Mutating a minibinder against a RES domain-containing protein from Microvirga

Target sequence: MRQNTATSSKRRPPARIWKLYSVSVPGFGREIIHALSKQAALREAKNCEAFGSMSFAQFRQIVTAYMLKEPLADDGYGYIRSQYGVEVRVHRGCWVKDPNSSHYGKVGNVLYAGRSANHVRVALLGHDTPLNFHPLDIGMDIPAYIPDAA

Starting binder sequence: RAIRNTVFSETTTVPADHDPDDPVEVTVSGLPEGSYSLIAEPADDADFFVLSVDDGFVVRADVTVDVWIDRAPSEDAELTVKAVIQTEVPDA

Here is the predicted structure of the unmutated complex.
């Protein structure tokens, strides 16, 4: 049984808060990244052709990033909902139903859409790095039983 | 191995005048001893954003969860907290 220490909720930072970050570099477009920290958002923003070969220290000198105070009106999944008929929505629970995935059977929640229009960005439980899944490879209703993939 | 998902959930109404400086408290009942993870799901038509879910604490199998939201909703909205326990089991 886990020991109850509930009396400190205001003074303890909330666990695993996924926050929205605006990340921009002069001369490039602004990107909104749903991440656990500013550093995680910067790491994701840096992972592209334009900045991937820079050191993180170099990238940090040219990038501006800040946490958004307001939710986005659009989770970015409208195309996926209409095209694939999967009712993906940010914050909803989901599971990985692709039996060929190394993450098969894991559960998590949907994050705001990332760079790919055809993928769902997911925060898997126990993982600090979000992953992208094709909408047909995730289920929005967590089943009671998931058989072995083999 | 196969996986059994045991989902414990509770739905509450977040009133339109909810002060976002206070958490939405949700108690999920009947949780057995063990590790679990928490998911907070606003209803589709909710106009607030979940900022965080404070880790639950077990008191006699009840887990009280603090859900922090970014704003007072414009009208009453439903919020569901799920506690998910995954257990490896022999494949049937």
């Amino acid at each position: 049984m886990r020991q109850n220490t509930a009396t400190s909720s205001k003074r303890r930072p909330p666990a695993r808060i996924w926050k929205l970050y605006s990340v921009s570099v002069p001369g490039f477009g602004r990107e909104i990244i749903h991440a656990l920290s500013k550093q995680a958002a910067l790491r994701e923003a840096k992972n592209c052709e334009a900045f991937g070969s820079m050191s993180f220290a170099q990238f940090r000198q040219i990038v501006t990033a800040y946490m958004l105070k307001e939710p986005l009106a659009d989770d970015g999944y409208g195309y996926i909902r209409s095209q694939y008929g999967v009712e993906v929505r940010v914050h909803r629970g989901c599971w990985v139903k692709d039996p060929n995935s190394s993450h098969y059977g894991k559960v998590g929640n949907v994050l705001y859409a990332g760079r790919s229009a055809n993928h769902v960005r997911v925060a898997l439980l126990g993982h600090d790095t979000p992953l992208n899944f094709h909408p047909l490879d995730i289920g929005m209703d967590i089943p009671a039983y998931i058989p072995d993939a083999a | 191995r196969a996986i059994r998902n045991t989902v414990f959930s509770e739905t509450t109404t977040v009133p339109a005048d909810h002060d976002p400086d206070d958490p939405v408290e949700v108690t999920v009942s009947g949780l057995p001893e063990g590790s679990y993870s928490l998911i907070a799901e606003p209803a589709d038509d909710a106009d607030f954003f979940v900022l965080s879910v404070d880790d639950g604490f077990v008191v006699r199998a009840d887990v009280t969860v603090d859900v922090w939201i970014d704003r007072a909703p414009s009208e009453d909205a439903e919020l569901t907290v799920k506690a998910v326990i995954q257990t490896e089991v022999p494949d049937a």

No experiment underlies the structures or binding outcomes described here; all are computed predictions.

1. The first variant changed the binder's phenylalanine 57 to leucine, aspartate 70 to glutamate and glutamine 86 to glutamate. Phe57 had grazed target Gln3, Asp70 had rested on target Pro71, and Gln86 had lain against target Val107 while hydrogen-bonding to the target's Gly105 backbone. The variant came out far behind in the prediction, and the starting design remained the reference. No reliable complex emerged. Glutamate cannot donate a hydrogen bond as glutamine does, which may have mattered, but the mutations could not be separated.

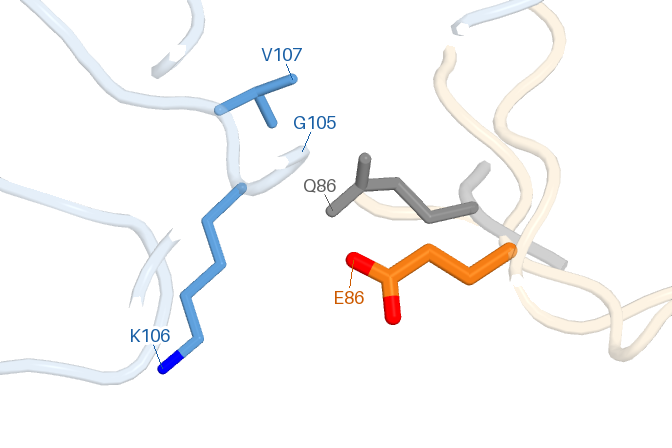
Glutamine 86 to glutamate near target Gly105, Lys106 and Val107, with the old side chain gray, the new one orange and the target's residues blue. Only one of the repeated predictions is pictured each time, with dashes for its possible hydrogen bonds; the discussion ignores those that don't recur across predictions.

2. Arginine 1, whose backbone hydrogen-bonded to target Asp148, was changed to methionine. The prediction put this variant about level with the reference, and it was not kept. Met1 made the same bond, suggesting that the backbone mattered more here than the positive charge.

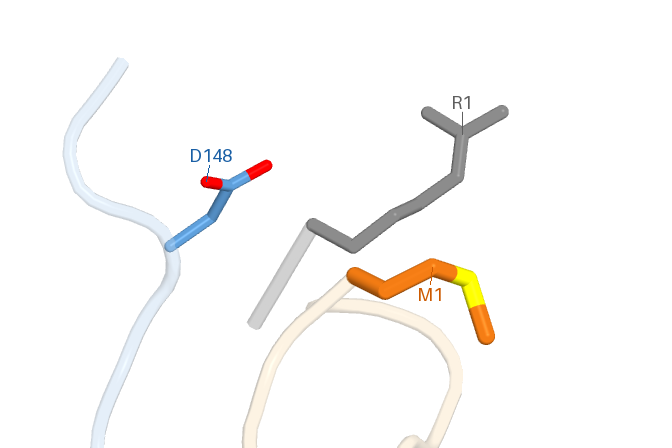
Arginine 1 to methionine beside target Asp148.

3. This variant combined asparagine 5 to methionine, phenylalanine 57 to leucine and valine 84 to methionine. Asn5, in the binder's first strand, had touched target Ile142 and Ala144 and hydrogen-bonded to the backbone of target Pro143 and Ala144. Phe57 had brushed target Gln3, and Val84 target Val107 and Ile142. The variant came out behind in the prediction and could not be placed with confidence. Losing the asparagine amide, which bonded to Pro143, was one possible cause.

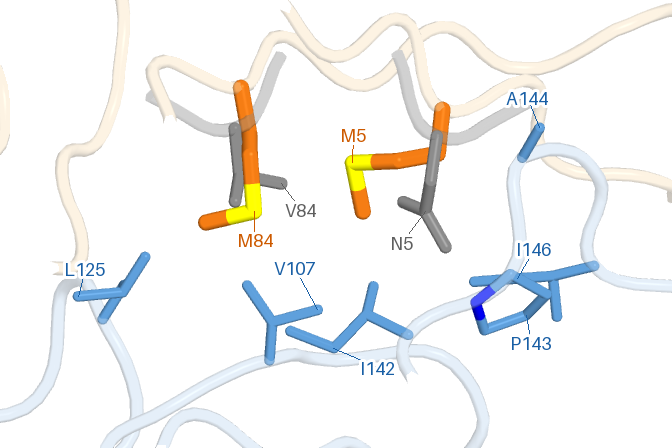
Asparagine 5 and valine 84, each changed to methionine, near target Val107, Ile142, Pro143 and Ala144.

4. Valine 84, in the binder's sixth strand and in light contact with target Val107 and Ile142, was changed to glutamate. This alone left the variant far behind in the prediction, with no dependable binding arrangement. A charge was probably costly beside these hydrophobic residues, and the binder's strand may also have missed the β-branched valine.

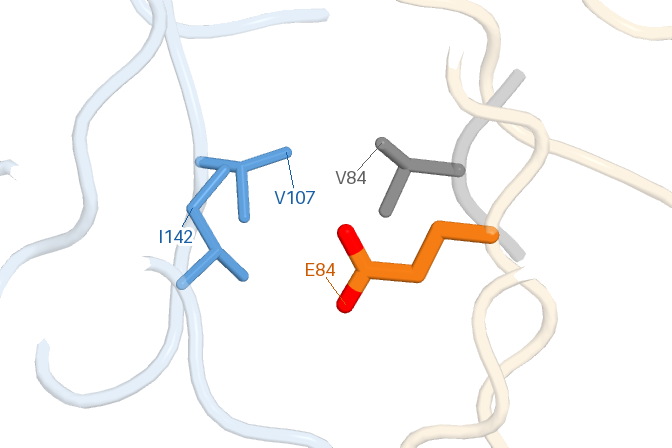
Valine 84 to glutamate near target Val107 and Ile142.

5. Leucine 51, in the binder's fourth strand, had skimmed target Ile17 and Trp18 and was changed to isoleucine. The two designs came out roughly even in the prediction, so the reference stood. The binder moved, and Ile51 brushed only Trp18. Such a slight contact apparently accepted either hydrophobic shape.

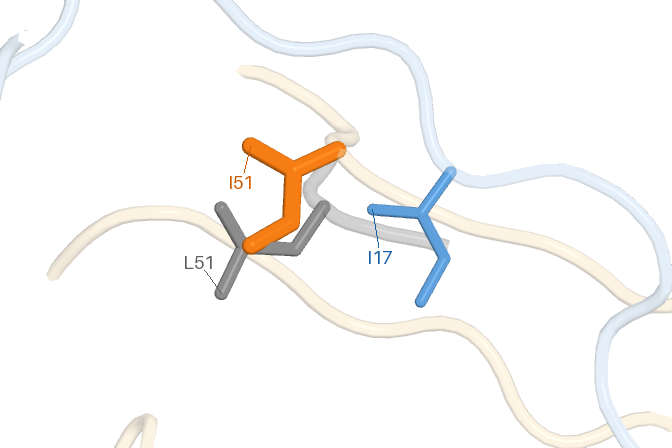
Leucine 51 to isoleucine near target Ile17.

6. Next came alanine 2 to glycine, phenylalanine 49 to threonine and isoleucine 69 to valine. Ala2 had rested against target Tyr145 and Pro147, and the loop residue Phe49 against target Pro71 and His91; Ile69 had no consistent partner. In the prediction, the variant fell behind. Gly2 only grazed the target's residues 145 to 148, Thr49 kept Pro71 but lost His91, and Val69 still had no partner. Removing the aromatic ring plausibly cost useful packing, although that change was not isolated.

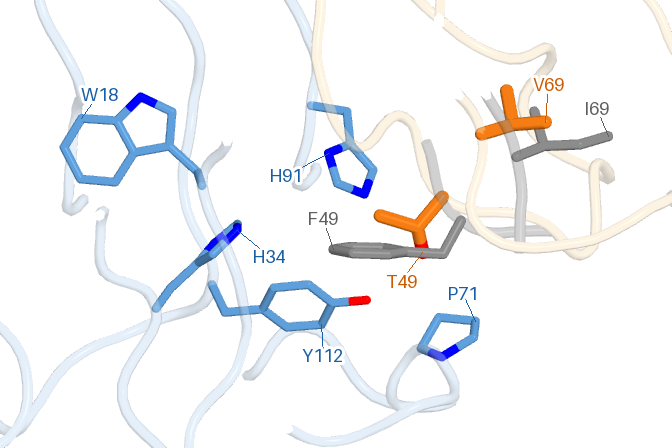
Phenylalanine 49 to threonine and isoleucine 69 to valine, with target Pro71, His91 and Tyr112.

7. Glutamine 86, which touched target Val107 and bonded to the target's Gly105 backbone, was changed to asparagine. The variant came out far behind in the prediction, and its position on the target was uncertain. Asparagine keeps the amide but is one methylene shorter, so reach probably mattered as well as hydrogen-bonding chemistry.

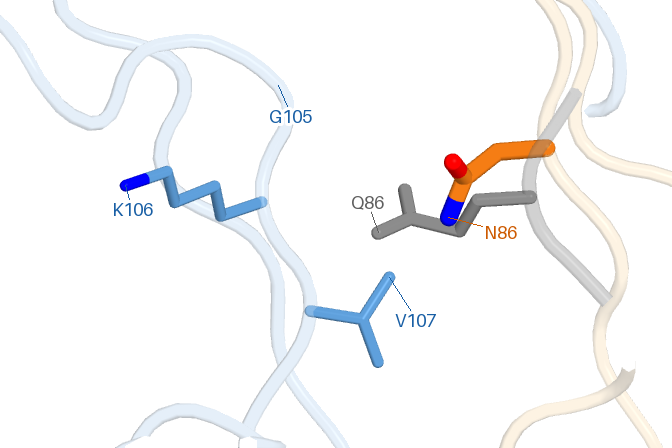
Glutamine 86 to asparagine near target Gly105, Lys106 and Val107.

8. This variant changed alanine 2 to glycine, aspartate 22 to glutamate and aspartate 66 to arginine. Ala2 had lain against target Tyr145 and Pro147, while neither aspartate had a lasting contact. It came out ahead in the prediction and became the reference. With the binder repositioned, Glu22 formed a salt bridge with target Arg11, and Arg66 bonded to the backbone of target Arg12 despite their like charges. Gly2 made only light contact, but binder Arg1 and Leu51 paired backbone to backbone with target Asp148 and Trp18, respectively. The added polar contacts may have explained the gain, though no single mutation could be credited.

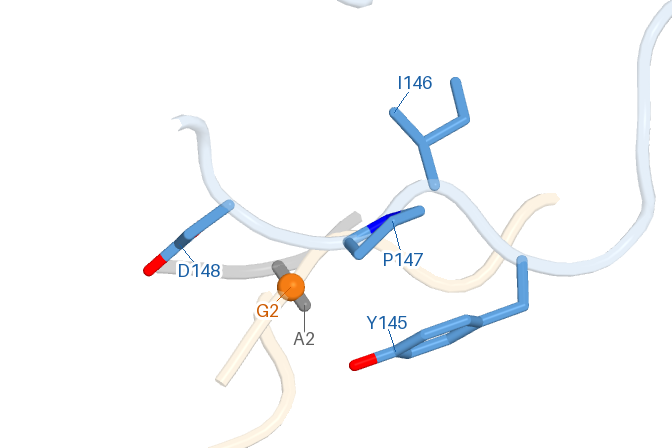
Alanine 2 to glycine beside target Tyr145, Ile146, Pro147 and Asp148.

9. Glycine 2 to glutamate, isoleucine 3 to threonine and serine 52 to asparagine were tried together. Gly2 had skimmed the target's residues 145 to 148, Ile3 had paired with the backbone of target Ile146, and Ser52 had touched target Ile17 and bonded to the target's Arg16 backbone. The prediction placed the variant far behind. No trustworthy complex was obtained, leaving the cause open; a new negative charge near target Asp148 was one candidate.

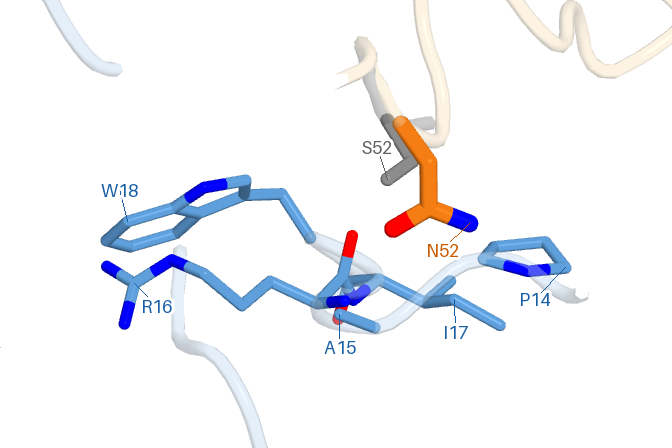
Serine 52 to asparagine, with the variant overlaid on the reference pose near target Arg16, Ile17 and Trp18.

10. The next mutations were glutamate 22 to leucine, aspartate 44 to leucine and arginine 66 to methionine. Glu22 had formed a salt bridge with target Arg11, Asp44 had done so with target Arg89 and Arg92, and Arg66 had bonded to the target's Arg12 backbone. This variant trailed by a wide margin in the prediction. The binder shifted, and none of the new residues held a contact. Hydrophobic side chains were probably poor partners for these arginine-rich surfaces.

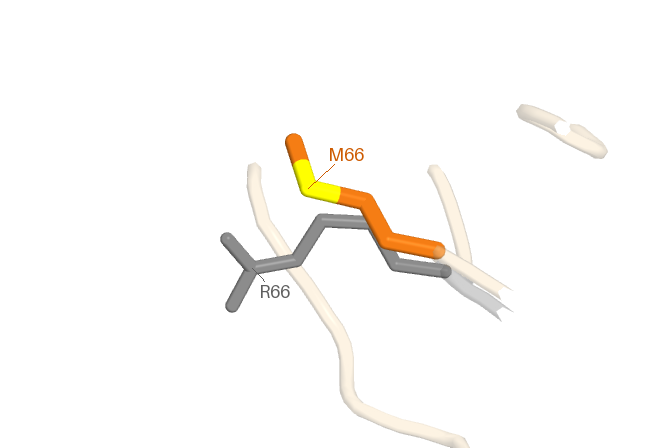
Arginine 66 to methionine, with the reference binder overlaid on the new pose and no target residue near enough to draw.

11. Phenylalanine 57, in the binder's fourth strand and without a regular partner in the reference, was changed to tyrosine. The variant came out far behind in the prediction. Tyr57 hydrogen-bonded to target Arg12 and lay against it and target Pro14, but the binder moved, and its Glu41, Pro42 and Asp44 lost contacts with target Gly93, His91 and Arg89, respectively. In this setting, the new contacts seem to have come at the expense of more useful ones.

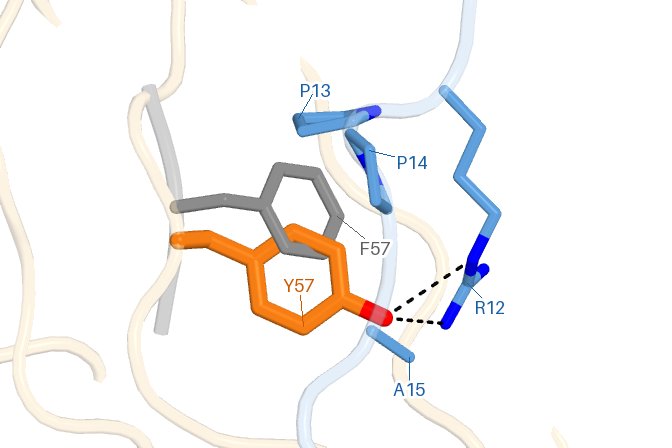
Phenylalanine 57 to tyrosine, with the reference binder overlaid on the new pose near target Arg12 and Pro14.

12. Isoleucine 3 to threonine was combined with proline 42 to valine and phenylalanine 49 to threonine. Ile3 had paired with the target's Ile146 backbone, Pro42 had touched target His91, and Phe49 had nestled among target His34, Pro71, His91 and Tyr112. The result lay far behind in the prediction, with no convincing placement. Threonine could hardly have filled the ring's space, but the other mutations may also have contributed.

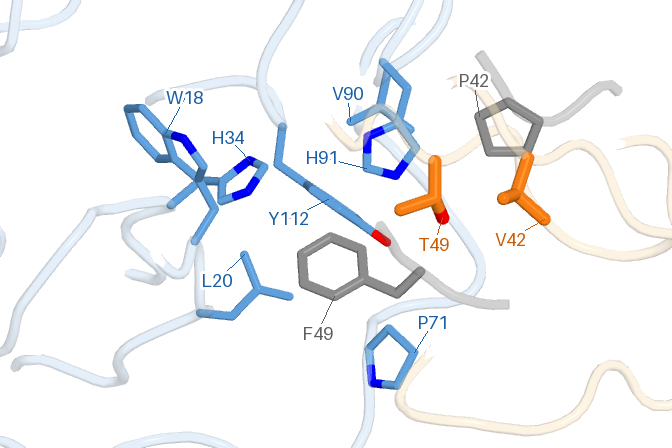
Phenylalanine 49 to threonine and proline 42 to valine, with the variant overlaid on the reference pose near target His34, Pro71, His91 and Tyr112.

13. This variant carried arginine 1 to lysine, isoleucine 39 to lysine and phenylalanine 49 to threonine. Arg1 had made backbone bonds to target Tyr145 and Asp148, Ile39 had covered target Gly93, and Phe49 had sat among target His34, Pro71, His91 and Tyr112. It came out behind in the prediction. In an altered pose, Lys1 bonded only to Asp148, Lys39 still touched Gly93, and Thr49 lost its partners. The missing ring was again a suspect, as was a positive charge near target Arg92.

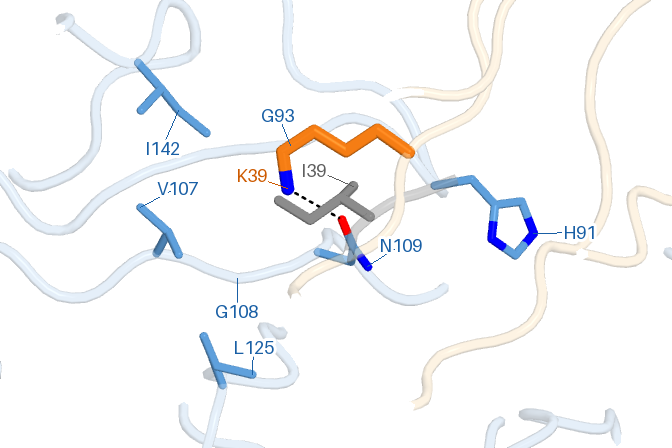
Isoleucine 39 to lysine near target His91, Gly93 and Ile142.

14. Isoleucine 39 was changed to valine, aspartate 55 to proline and glutamine 86 to methionine. Ile39 had rested on target Gly93, Asp55 had brushed target Arg12, Ala15 and Arg16, and Gln86 had bonded to the target's Gly105 backbone. The variant finished far behind in the prediction and yielded no reliable complex. Proline may have disrupted the binder's fourth strand, and methionine lacked glutamine's amide; either could have been responsible.

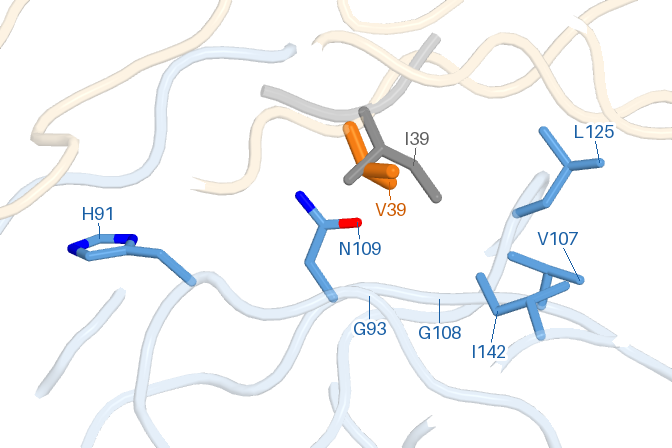
Isoleucine 39 to valine near target His91, Gly93 and Ile142.

15. Serine 37, in the binder's third strand and touching target Leu125, was changed to isoleucine. The prediction put this variant ahead, and it became the reference. Ile37 kept Leu125 and also reached target Gly108 and Asn109. As the binder resettled, its Leu38 gained a backbone bond to Asn109 and its Phe49 met target Asp74 and Asp75, although its Asp44 lost the salt bridge to target Arg89. A larger, hydrophobic, strand-favoring side chain probably fitted this surface better.

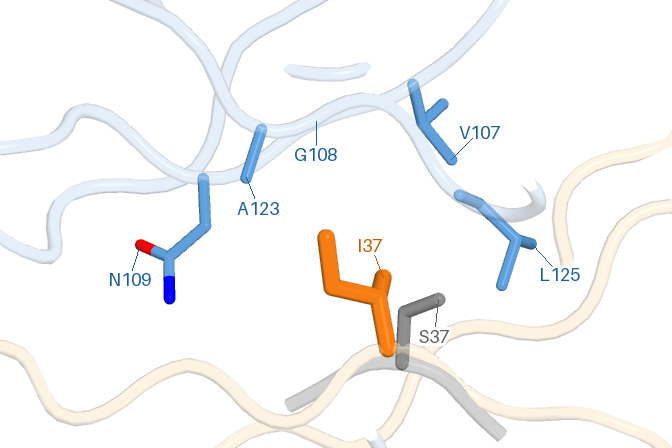
Serine 37 to isoleucine, with the previous binder overlaid on the new pose near target Gly108, Asn109 and Leu125.

16. Alanine 40 to valine, arginine 60 to aspartate and aspartate 70 to asparagine followed. Ala40 had grazed target His91, Arg60 had no consistent contact, and Asp70 had touched target Pro71 and bonded to the target's Leu72 backbone. The variant came out behind in the prediction. Val40 paired with the His91 backbone and Asp60 brushed target Lys10, but Asn70 disengaged, and binder Ile37 and Leu38 lost target Asn109. With gains and losses mixed, the contacts gave no clear explanation.

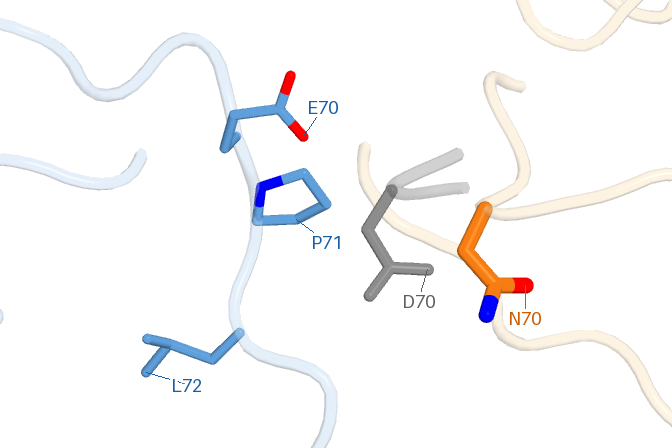
Aspartate 70 to asparagine near target Glu70, Pro71 and Leu72.

17. This variant changed isoleucine 39 to phenylalanine, serine 52 to glutamine and phenylalanine 57 to tyrosine. Ile39 had lain against target Arg92 and Gly93, Ser52 had skimmed target Trp18, Lys19 and His91, and Phe57 had no regular partner. It came out ahead in the prediction and replaced the reference. Phe39 kept both contacts and extended to target Ile142, while Gln52 touched the target only lightly. The binder shifted, and its Leu31, Pro32 and Tyr36 engaged target Arg12. The broader ring at position 39 was a plausible, unproven contributor. Tyr57, costly in variant 11, held no contact here, suggesting that its effect depended on the surrounding sequence and pose.

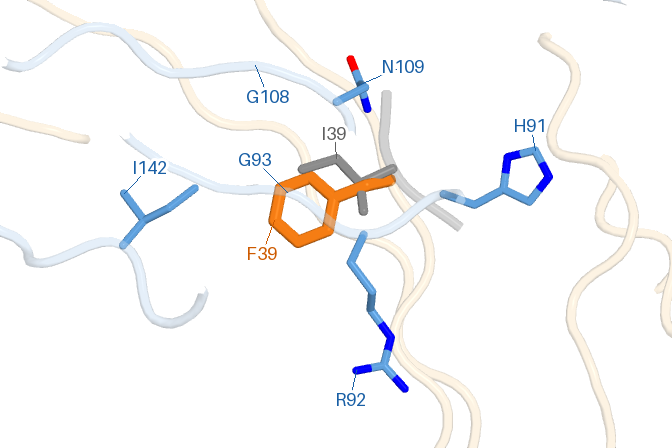
Isoleucine 39 to phenylalanine near target Arg92, Gly93 and Ile142.

18. Isoleucine 3 to valine was tried with glutamine 52 to tyrosine and glutamine 86 to glutamate. Ile3 had touched target Gly105 and paired with the target's Ile146 backbone. Gln52 had grazed target Lys19, Pro71 and His91, and Gln86 had bonded to the backbone of target Gly105 and Val107. In the prediction, the variant dropped far behind. Val3 kept its backbone pairing, Tyr52 only brushed target Trp18, and Glu86 still bonded to Val107. Both Val3 and Glu86 lost Gly105, which may have been costly, though the blame could not be divided.

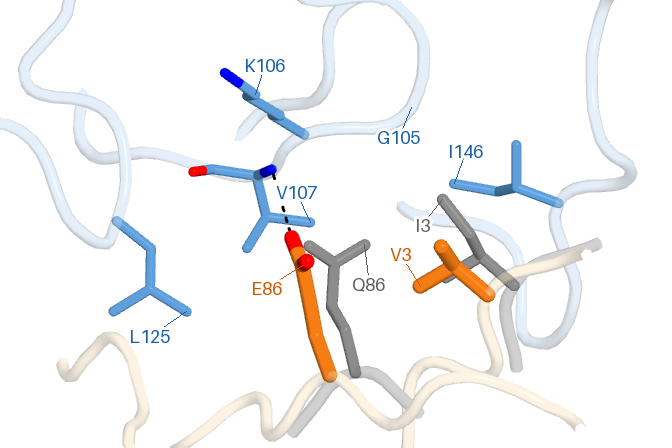
Glutamine 86 to glutamate and isoleucine 3 to valine near target Gly105, Val107 and Ile146.

Variant 17 was the best design overall. It carried the mutations of variants 8, 15 and 17, came out far ahead of the starting design in the prediction, and had a confidently modelled interface.

Final binder sequence: RGIRNTVFSETTTVPADHDPDEPVEVTVSGLPEGSYILFAEPADDADFFVLQVDDGYVVRADVTVRVWIDRAPSEDAELTVKAVIQTEVPDA

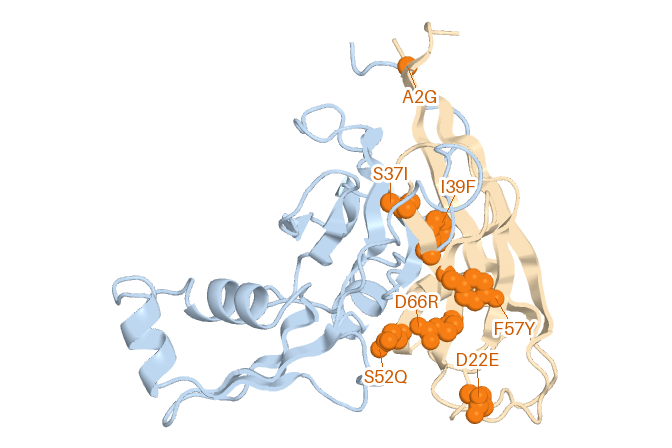
The final complex, with the target pale blue, the binder pale orange and side chains that differ from the start shown as orange spheres.

The predictions favored a binder that combined backbone hydrogen bonds with well-fitted hydrophobic side chains. Binder Ile3 and Asn5 paired with the target's Ile146 and Ala144 backbone, while binder Leu38 and Ala40 bonded to target Asn109 and His91. The clearest gain came from the branched hydrophobic isoleucine at binder position 37, beside target Val107, Gly108 and Leu125. Aromatic rings appeared to suit position 39, over target Arg92, Gly93 and Ile142, and position 49, finally beside target residues 73 to 75 and Val90, although neither was tested alone. Position 86 favored glutamine, whose amide reached the target's Gly105 and Val107 backbone, and position 84 favored valine against target Ile142. Binder Leu31, Pro32 and Tyr36 held target Arg12, and binder Asp54 formed a salt bridge with target Lys19.

The predictions argued most directly against shortening the binder's Gln86 or placing a negative charge at position 84. Less certainly, because other mutations came with them, they disfavored threonine at 49, smaller residues at 3, proline at 55, and replacing the charged residues facing the target's arginines with hydrophobic ones. They favored new contacts that fitted the interface as a whole, since a local gain could accompany a loss overall.